Working through substitutions in a minibinder for Sulfitobacter cytochrome c

The starting design is a 78-residue helical minibinder that lies against a mostly helical face of cytochrome c from Sulfitobacter. All structures and binding changes here are computed, and none is measured.

Target: MRGLACAAALAVGTTALAHSGVDDPVVMKRMVGMTDIAAHTKLLGRMAKGQDPFDAAAANAALDGIATEAARIPAQFSDRVLHPRSEALPVIWERFETFTARAEDLREIATEARGTVTEAPDLDRVMRRIGKSCSACHEAFRK

Starting design: MSKLEKALNNFLDFAEENGQADPFDLVLLFPSGEPPSASPKAKEKFEAMSEEEKKAFDEKLDKHIDEVLKAAKEEEEQ

A model of the two together, with the target as the first chain:
Amino acid sequence: MRGLACAAALAVGTTALAHSGVDDPVVMKRMVGMTDIAAHTKLLGRMAKGQDPFDAAAANAALDGIATEAARIPAQFSDRVLHPRSEALPVIWERFETFTARAEDLREIATEARGTVTEAPDLDRVMRRIGKSCSACHEAFRK
Amino acid sequence: MSKLEKALNNFLDFAEENGQADPFDLVLLFPSGEPPSASPKAKEKFEAMSEEEKKAFDEKLDKHIDEVLKAAKEEEEQ
């Protein structure tokens, strides 16, 4: 049954055992969303470091993608589902309002940055803000 | 086992092989050099790499990311 809190206790128990593969559609959808954000962030990072030629249209499309995926995070985590291979912590649902606020912070950062990136140096500030947002959420709700 | 399930678990395996339980921090580590929550083991591995090794590792990250997103898109279209 969705929303049963006993999943958190079972997840703690299963972290002491050998890991099994992720096959739960809820968990996989969360990981796809995080992978999508990571891909956009990596593209921005390469341009910021001069590893790829700067492309303002591509940079702003990546920011749109980050904003879109960040907006989906609260719904993706609405069901209390855990898995030993997912680093998500039970505290997400104890402090869901705070968790949602962290996802909204990322969405706002990406949204505010759209259209403001016209040359490669603009990305340094944007990348620092994105990285700080990712760190804040992951340190509180993961591991 | 679906293509997406396989791709995600391969990505998780890759992260674990490199000292990180969460592959998304590996992505942030390699572009920025300042990982938000990367493990000390992953950070040590990153810092020990030559620039050629970092480039090769970055390409492996791209491959895993692409496999996951491609598989996800194909599943959505079916």

In the binder's first helix, L4, L8 and L12 cover target M28, M31 and V32, while N9, D13 and E16 engage target R85. Binder D22 and D25 pair with target R142, and F24, V27 and L28 of the second helix fill the middle of the interface. The fourth helix sets D58 and D62 against target K42, and I65, V68 and L69 around target T35.

Each variant is built on, and compared with, the incumbent, meaning the best design so far. Substitutions are always in the binder.

Q: Does P31V leave the target more firmly bound in the model?

A: No, about as firmly. At the end of the second helix, valine keeps proline's contact with target K42, adds target T41 and makes a backbone hydrogen bond to target K49. Binder L28 loses T41, which may offset the gain.

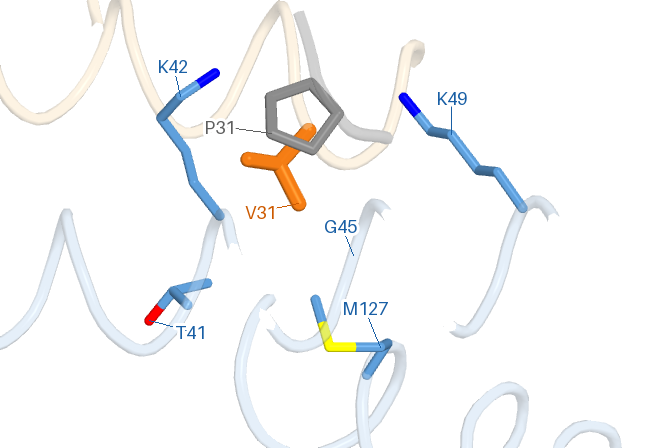
P31V with target T41, K42, G45, K49 and M127, showing the old side chain in gray, the new one in orange and the target's residues in blue. Each close-up shows one of several predicted models, with close polar atoms joined by dashes; the text goes by what most predictions agree on, which may be fewer bonds.

Q: How would predicted binding shift with L8F?

A: It would likely weaken. The ring meets the same target methionines as leucine, M28 and M31, but binder L12 and F24 both lose M31. The extra bulk may crowd its neighbors.

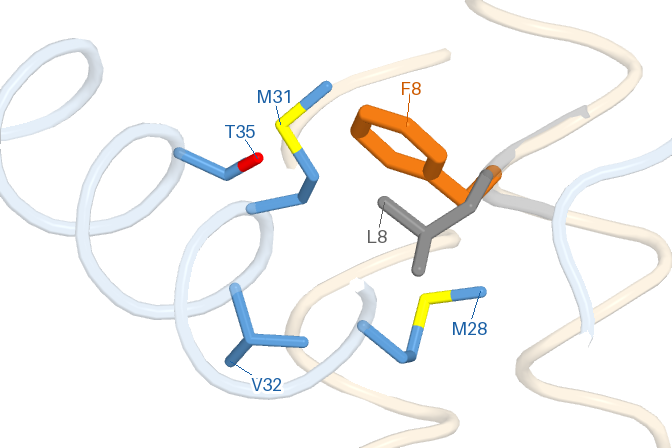
L8F with target M28, M31, V32 and T35.

Q: Does L8K+L28I+D58N retain less predicted affinity than the incumbent?

A: Yes, far less. K8 hydrogen-bonds to target T35 but brings a charge among the methionines. I28 keeps target T41 and loses C134, and neutral N58 gives up the salt bridge to target K42. Any of these could contribute.

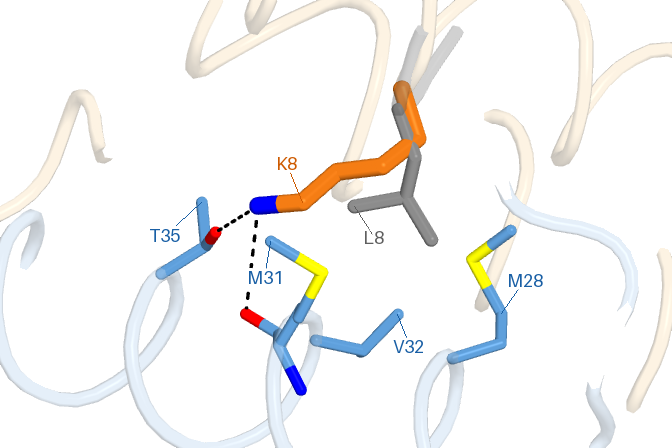
L8K with target M28, M31, V32 and T35.

Q: Can F30Y out-bind the incumbent in the model?

A: No, it ties. In the second helix, phenylalanine only grazes target K49. Tyrosine gains a backbone hydrogen bond there and touches and hydrogen-bonds to target Q51, with no evident benefit.

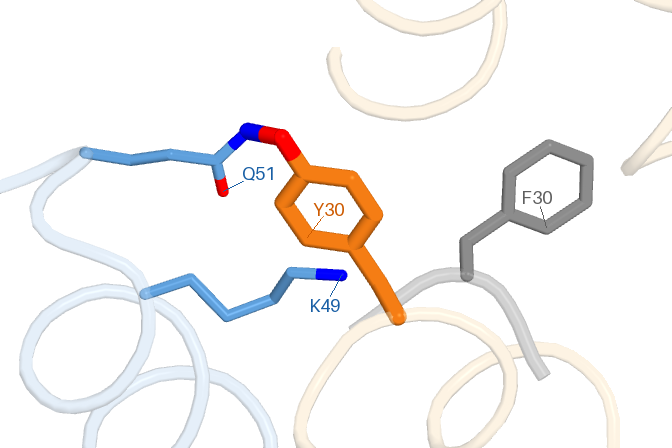
F30Y with target K49 and Q51.

Q: Would P36I hurt the binder's predicted grip?

A: No, it should hold steady. This loop proline rests on target S135, whereas isoleucine only brushes target G131 and S135, suggesting that the proline's contact matters little.

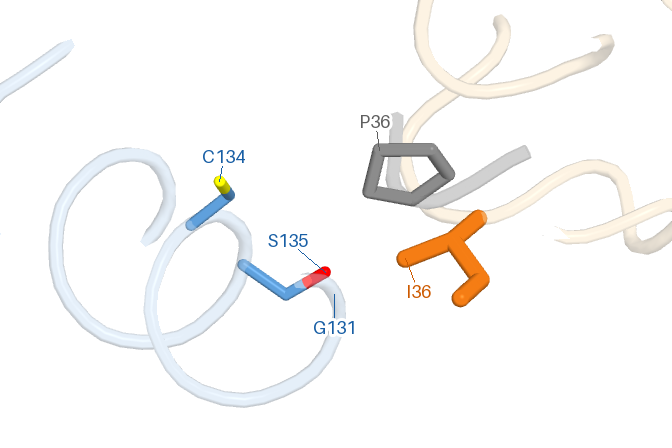
P36I with target G131, C134 and S135.

Q: Does P31E render the binder less effective in the prediction?

A: No, about equally effective. Glutamate keeps proline's contact with target K42 and forms salt bridges to it and target K49. Binder F24 moves from target M31 and T35 toward I37, A38 and C134. Exposed salt bridges compete with water, which may explain the tie.

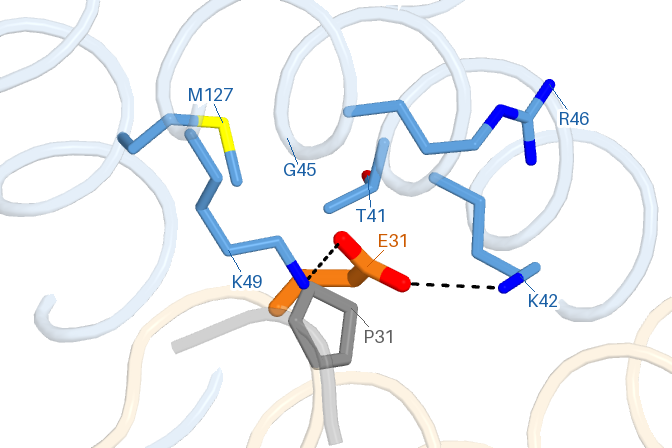
P31E with target T41, K42, G45, R46, K49 and M127.

Q: Is the target modelled as more firmly bound with A21G+P31V+G33I?

A: Yes, more firmly, and this variant becomes the incumbent. G21 in the binder loosens alanine's contact with target E87, and V31 extends from target K42 to T41 and G45. In the following loop, I33 reaches target M127 and G131 where glycine had no side chain. Binder F24 shifts toward target I37, A38 and H138. Since P31V alone tied, the new hydrophobic contact of I33 is a plausible cause, though no variant isolates it.

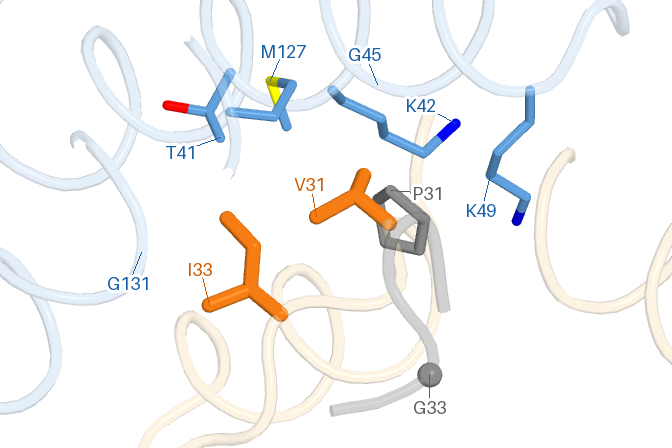
P31V and G33I with target T41, K42, G45, K49, M127 and G131.

Q: What would L12F+D22Y+F30S do to predicted binding?

A: It would probably not shift. F12 keeps target M31 and R85 but loses V22. Y22 trades the salt bridge to target R142 for contact with S86 and R142. S30 keeps the backbone hydrogen bond to target K49, and binder S32 gains a bond to that lysine. Gains and losses may cancel.

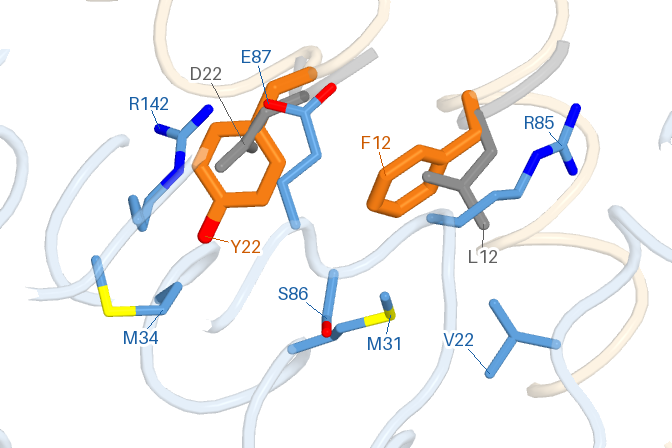
D22Y and L12F with target V22, M31, M34, R85, S86, E87 and R142.

Q: Is V31L expected to retain less affinity?

A: No, about the same. Leucine keeps target T41 and K42, and exchanges target G45 for a backbone hydrogen bond to K49. Either aliphatic side chain seems to fit.

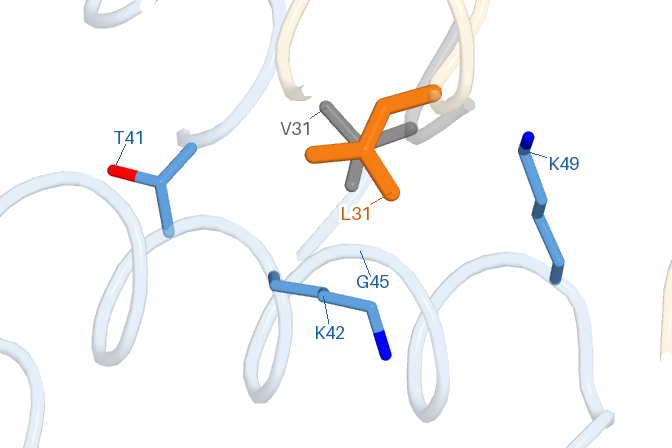
V31L with target T41, K42, G45 and K49.

Q: Is L4S predicted to out-bind the incumbent?

A: No, it ties. Near the start of the first helix, serine gives up leucine's contact with target V32 and only skims target M28. That hydrophobic contact appears dispensable.

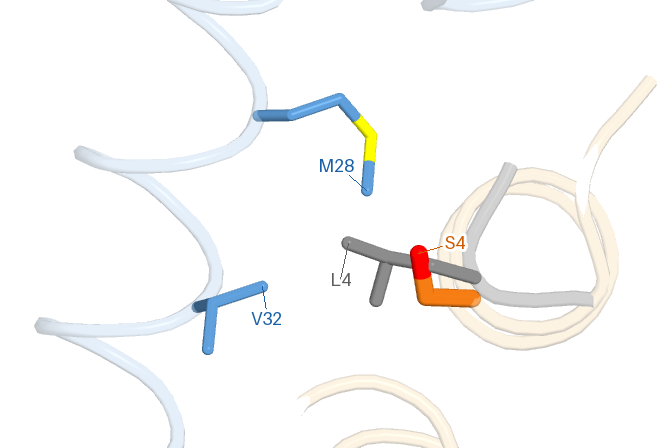
L4S with target M28 and V32.

Q: Would G21Y loosen the modelled grip?

A: No, binding should hold steady. The binder's loop glycine hardly reaches target R85 and E87, while tyrosine leans on E87. There seems to be room for a ring but little reward.

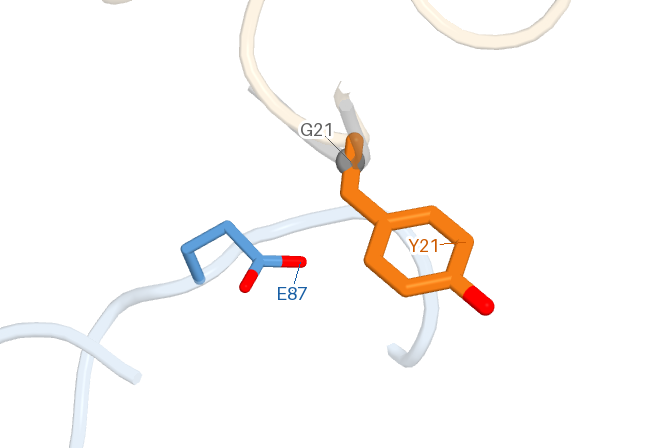
G21Y with target E87.

Q: Does F30H make for a less effective binder in the model?

A: No, a more effective one, and it becomes the incumbent. Histidine keeps the backbone hydrogen bond to target K49, and binder S32 gains a bond to the same lysine. That bond also appeared in the tied variant containing F30S, so the contacts do not fully explain the gain.

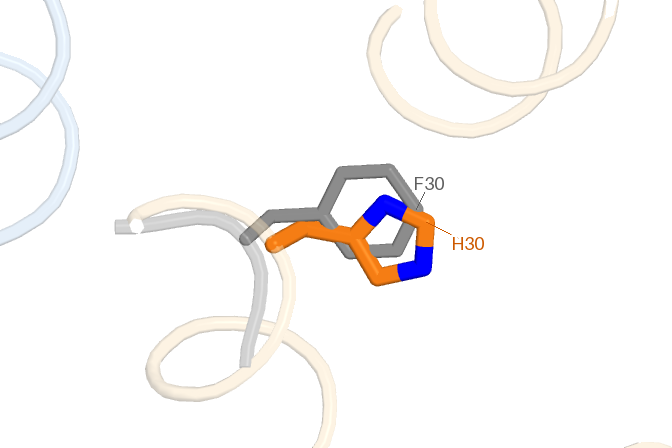
F30H, with no target residue close enough to be drawn.

Q: Does E16Q give a firmer predicted hold on the target?

A: No, much the same. Neutral glutamine loses the salt bridge to target R85, and binder N9 loses its hydrogen bond there too. Binder D13 still pairs with the arginine, which may suffice.

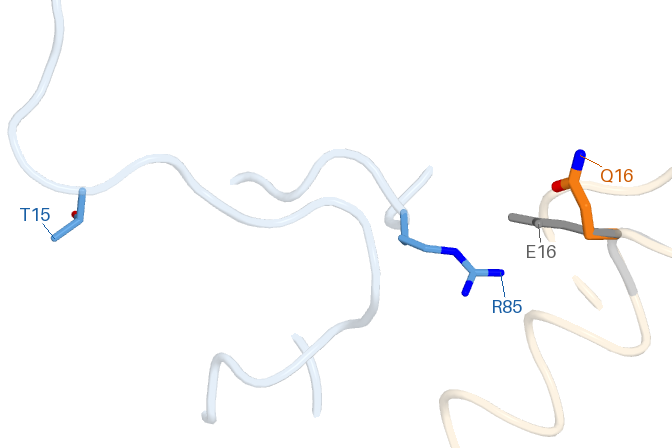
E16Q with target T15 and R85.

Q: How would computed binding respond to D22E+E34H+A72K?

A: It would likely weaken. The longer E22 loses target R142, touches target K143 and sits near the like charge of target E87. H34 turns a marginal loop position into contacts with target D124, M127 and R128. K72 keeps target V32 and forms salt bridges to target D36 and E69, but lies near target R72. The binder shifts as a whole, and F24 loses target M34, I37 and H138, so no one substitution can be blamed.

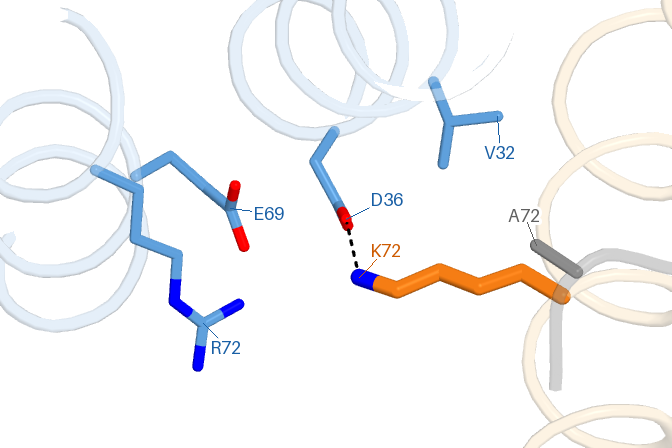
A72K with target V32, D36, E69 and R72.

Q: Does N9D+D13H+V31Y retain less affinity in the prediction?

A: Yes, it retains less. D9 gains a salt bridge to target R85 but loses asparagine's contacts with target G21 and V22, including a hydrogen bond to the V22 backbone. H13 drops its salt bridge to R85. Y31 adds target R46, while binder S32 loses its bond to target K49. The lost polar contacts are plausible causes, but the effects cannot be separated.

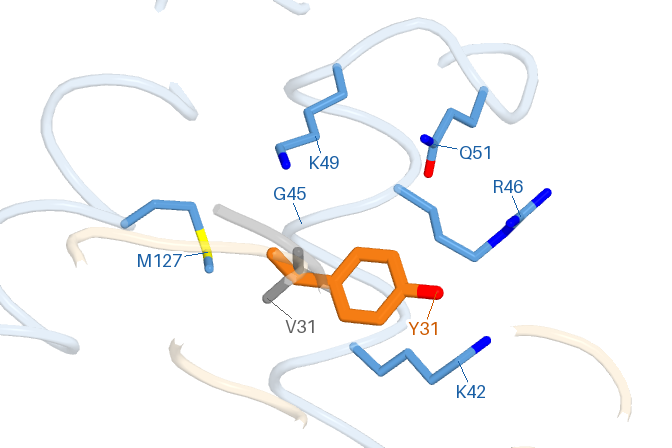
V31Y with target K42, G45, R46, K49, Q51 and M127.

Q: Can L4V+D25Y+D62N beat the incumbent's predicted binding?

A: No, it falls short. V4 scarcely reaches target V32. Y25 lies against target H138 instead of pairing with R142, and N62 reduces a salt bridge with target K42 to a hydrogen bond. Because L4S was tolerated, the missing acids are the likelier cause.

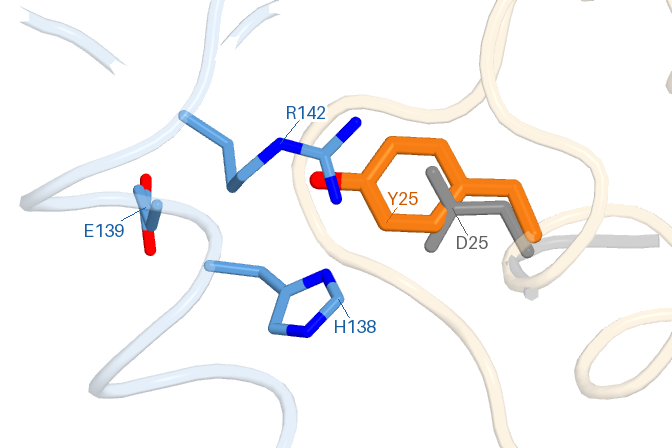
D25Y with target H138, E139 and R142.

Q: Is L69F expected to hurt the binder's grip?

A: Yes, it would weaken predicted binding. In the fourth helix, phenylalanine keeps target T35 and D36 and adds A39, but the distant bond from binder S32 to target K49 disappears. The ring may disturb how the binder seats.

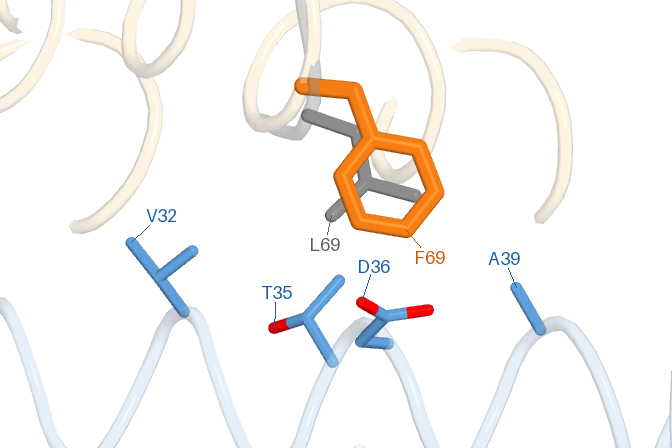
L69F with target V32, T35, D36 and A39.

Q: Does P36D leave the binder less effective, as modelled?

A: No, more effective, and it becomes the incumbent. Neither proline nor aspartate holds a steady target contact here. Binder E34, however, takes over target G131 from I33 and hydrogen-bonds to target S135. Aspartate may let the loop settle differently, which isoleucine apparently did not do to any benefit in the starting design.

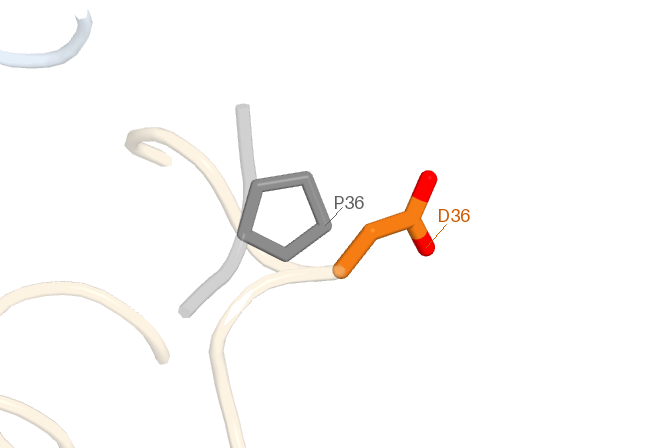
P36D, with no target residue close enough to be drawn.

Q: Does E5Q leave the target more firmly bound in the prediction?

A: No, about as firmly. In the first helix, glutamine keeps contact with target D23 and M28, removes the like-charge pairing with D23 and hydrogen-bonds to the backbone of target V22. The repulsion seems to cost little.

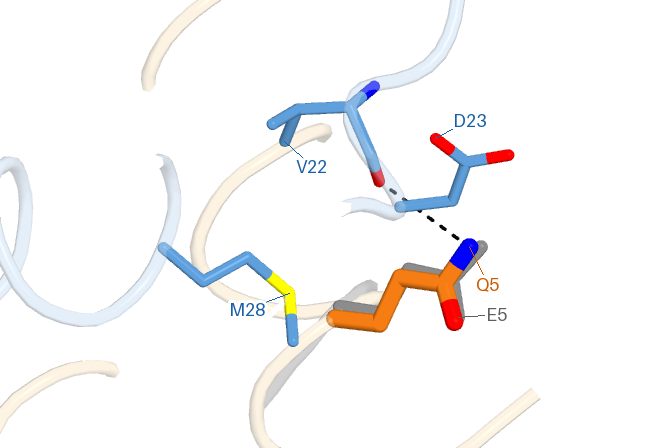
E5Q with target V22, D23 and M28.

The best design overall carries A21G+F30H+P31V+G33I+P36D. Its modelled interface is confident, and its predicted binding is far better than the starting design's.

Final design: MSKLEKALNNFLDFAEENGQGDPFDLVLLHVSIEPDSASPKAKEKFEAMSEEEKKAFDEKLDKHIDEVLKAAKEEEEQ

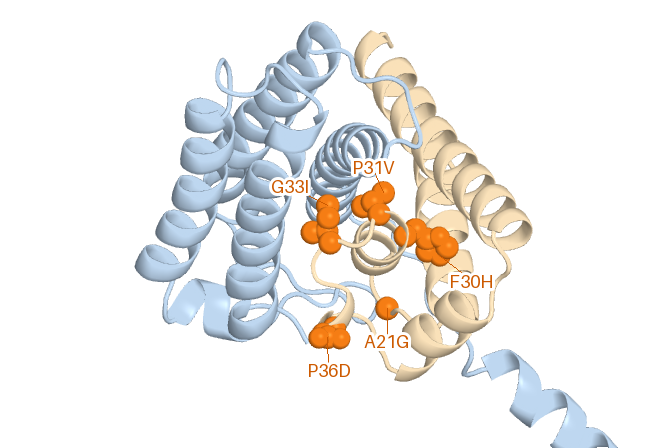
The final complex, with the target in pale blue, the binder in pale orange and the side chains that differ from the start as orange spheres.

For this target, the predictions favor a hydrophobic center flanked by acids. Leucine is preferred to phenylalanine at binder position 8, against target M28 and M31, and at position 69, against target T35 and D36. Binder F24, V27 and I65 also line the center, though none was varied.

Around that center, the predictions favor keeping binder N9 and D13 at target R85, D22 and D25 at target R142, and D58 and D62 at target K42. This evidence comes from combined substitutions, and D22 was replaced once without loss. Binder positions 4, 5, 16 and 21 tolerated the changes tried.

The predicted gains center on the end of the second helix and the loop after it: histidine at 30, a modest aliphatic side chain at 31, isoleucine at 33 against target M127, and aspartate at 36, with binder E34 reaching target S135. The predictions argue against extra bulk at 8 and 69 and, less cleanly, against a charge among the target's methionines or the removal of several acids at once.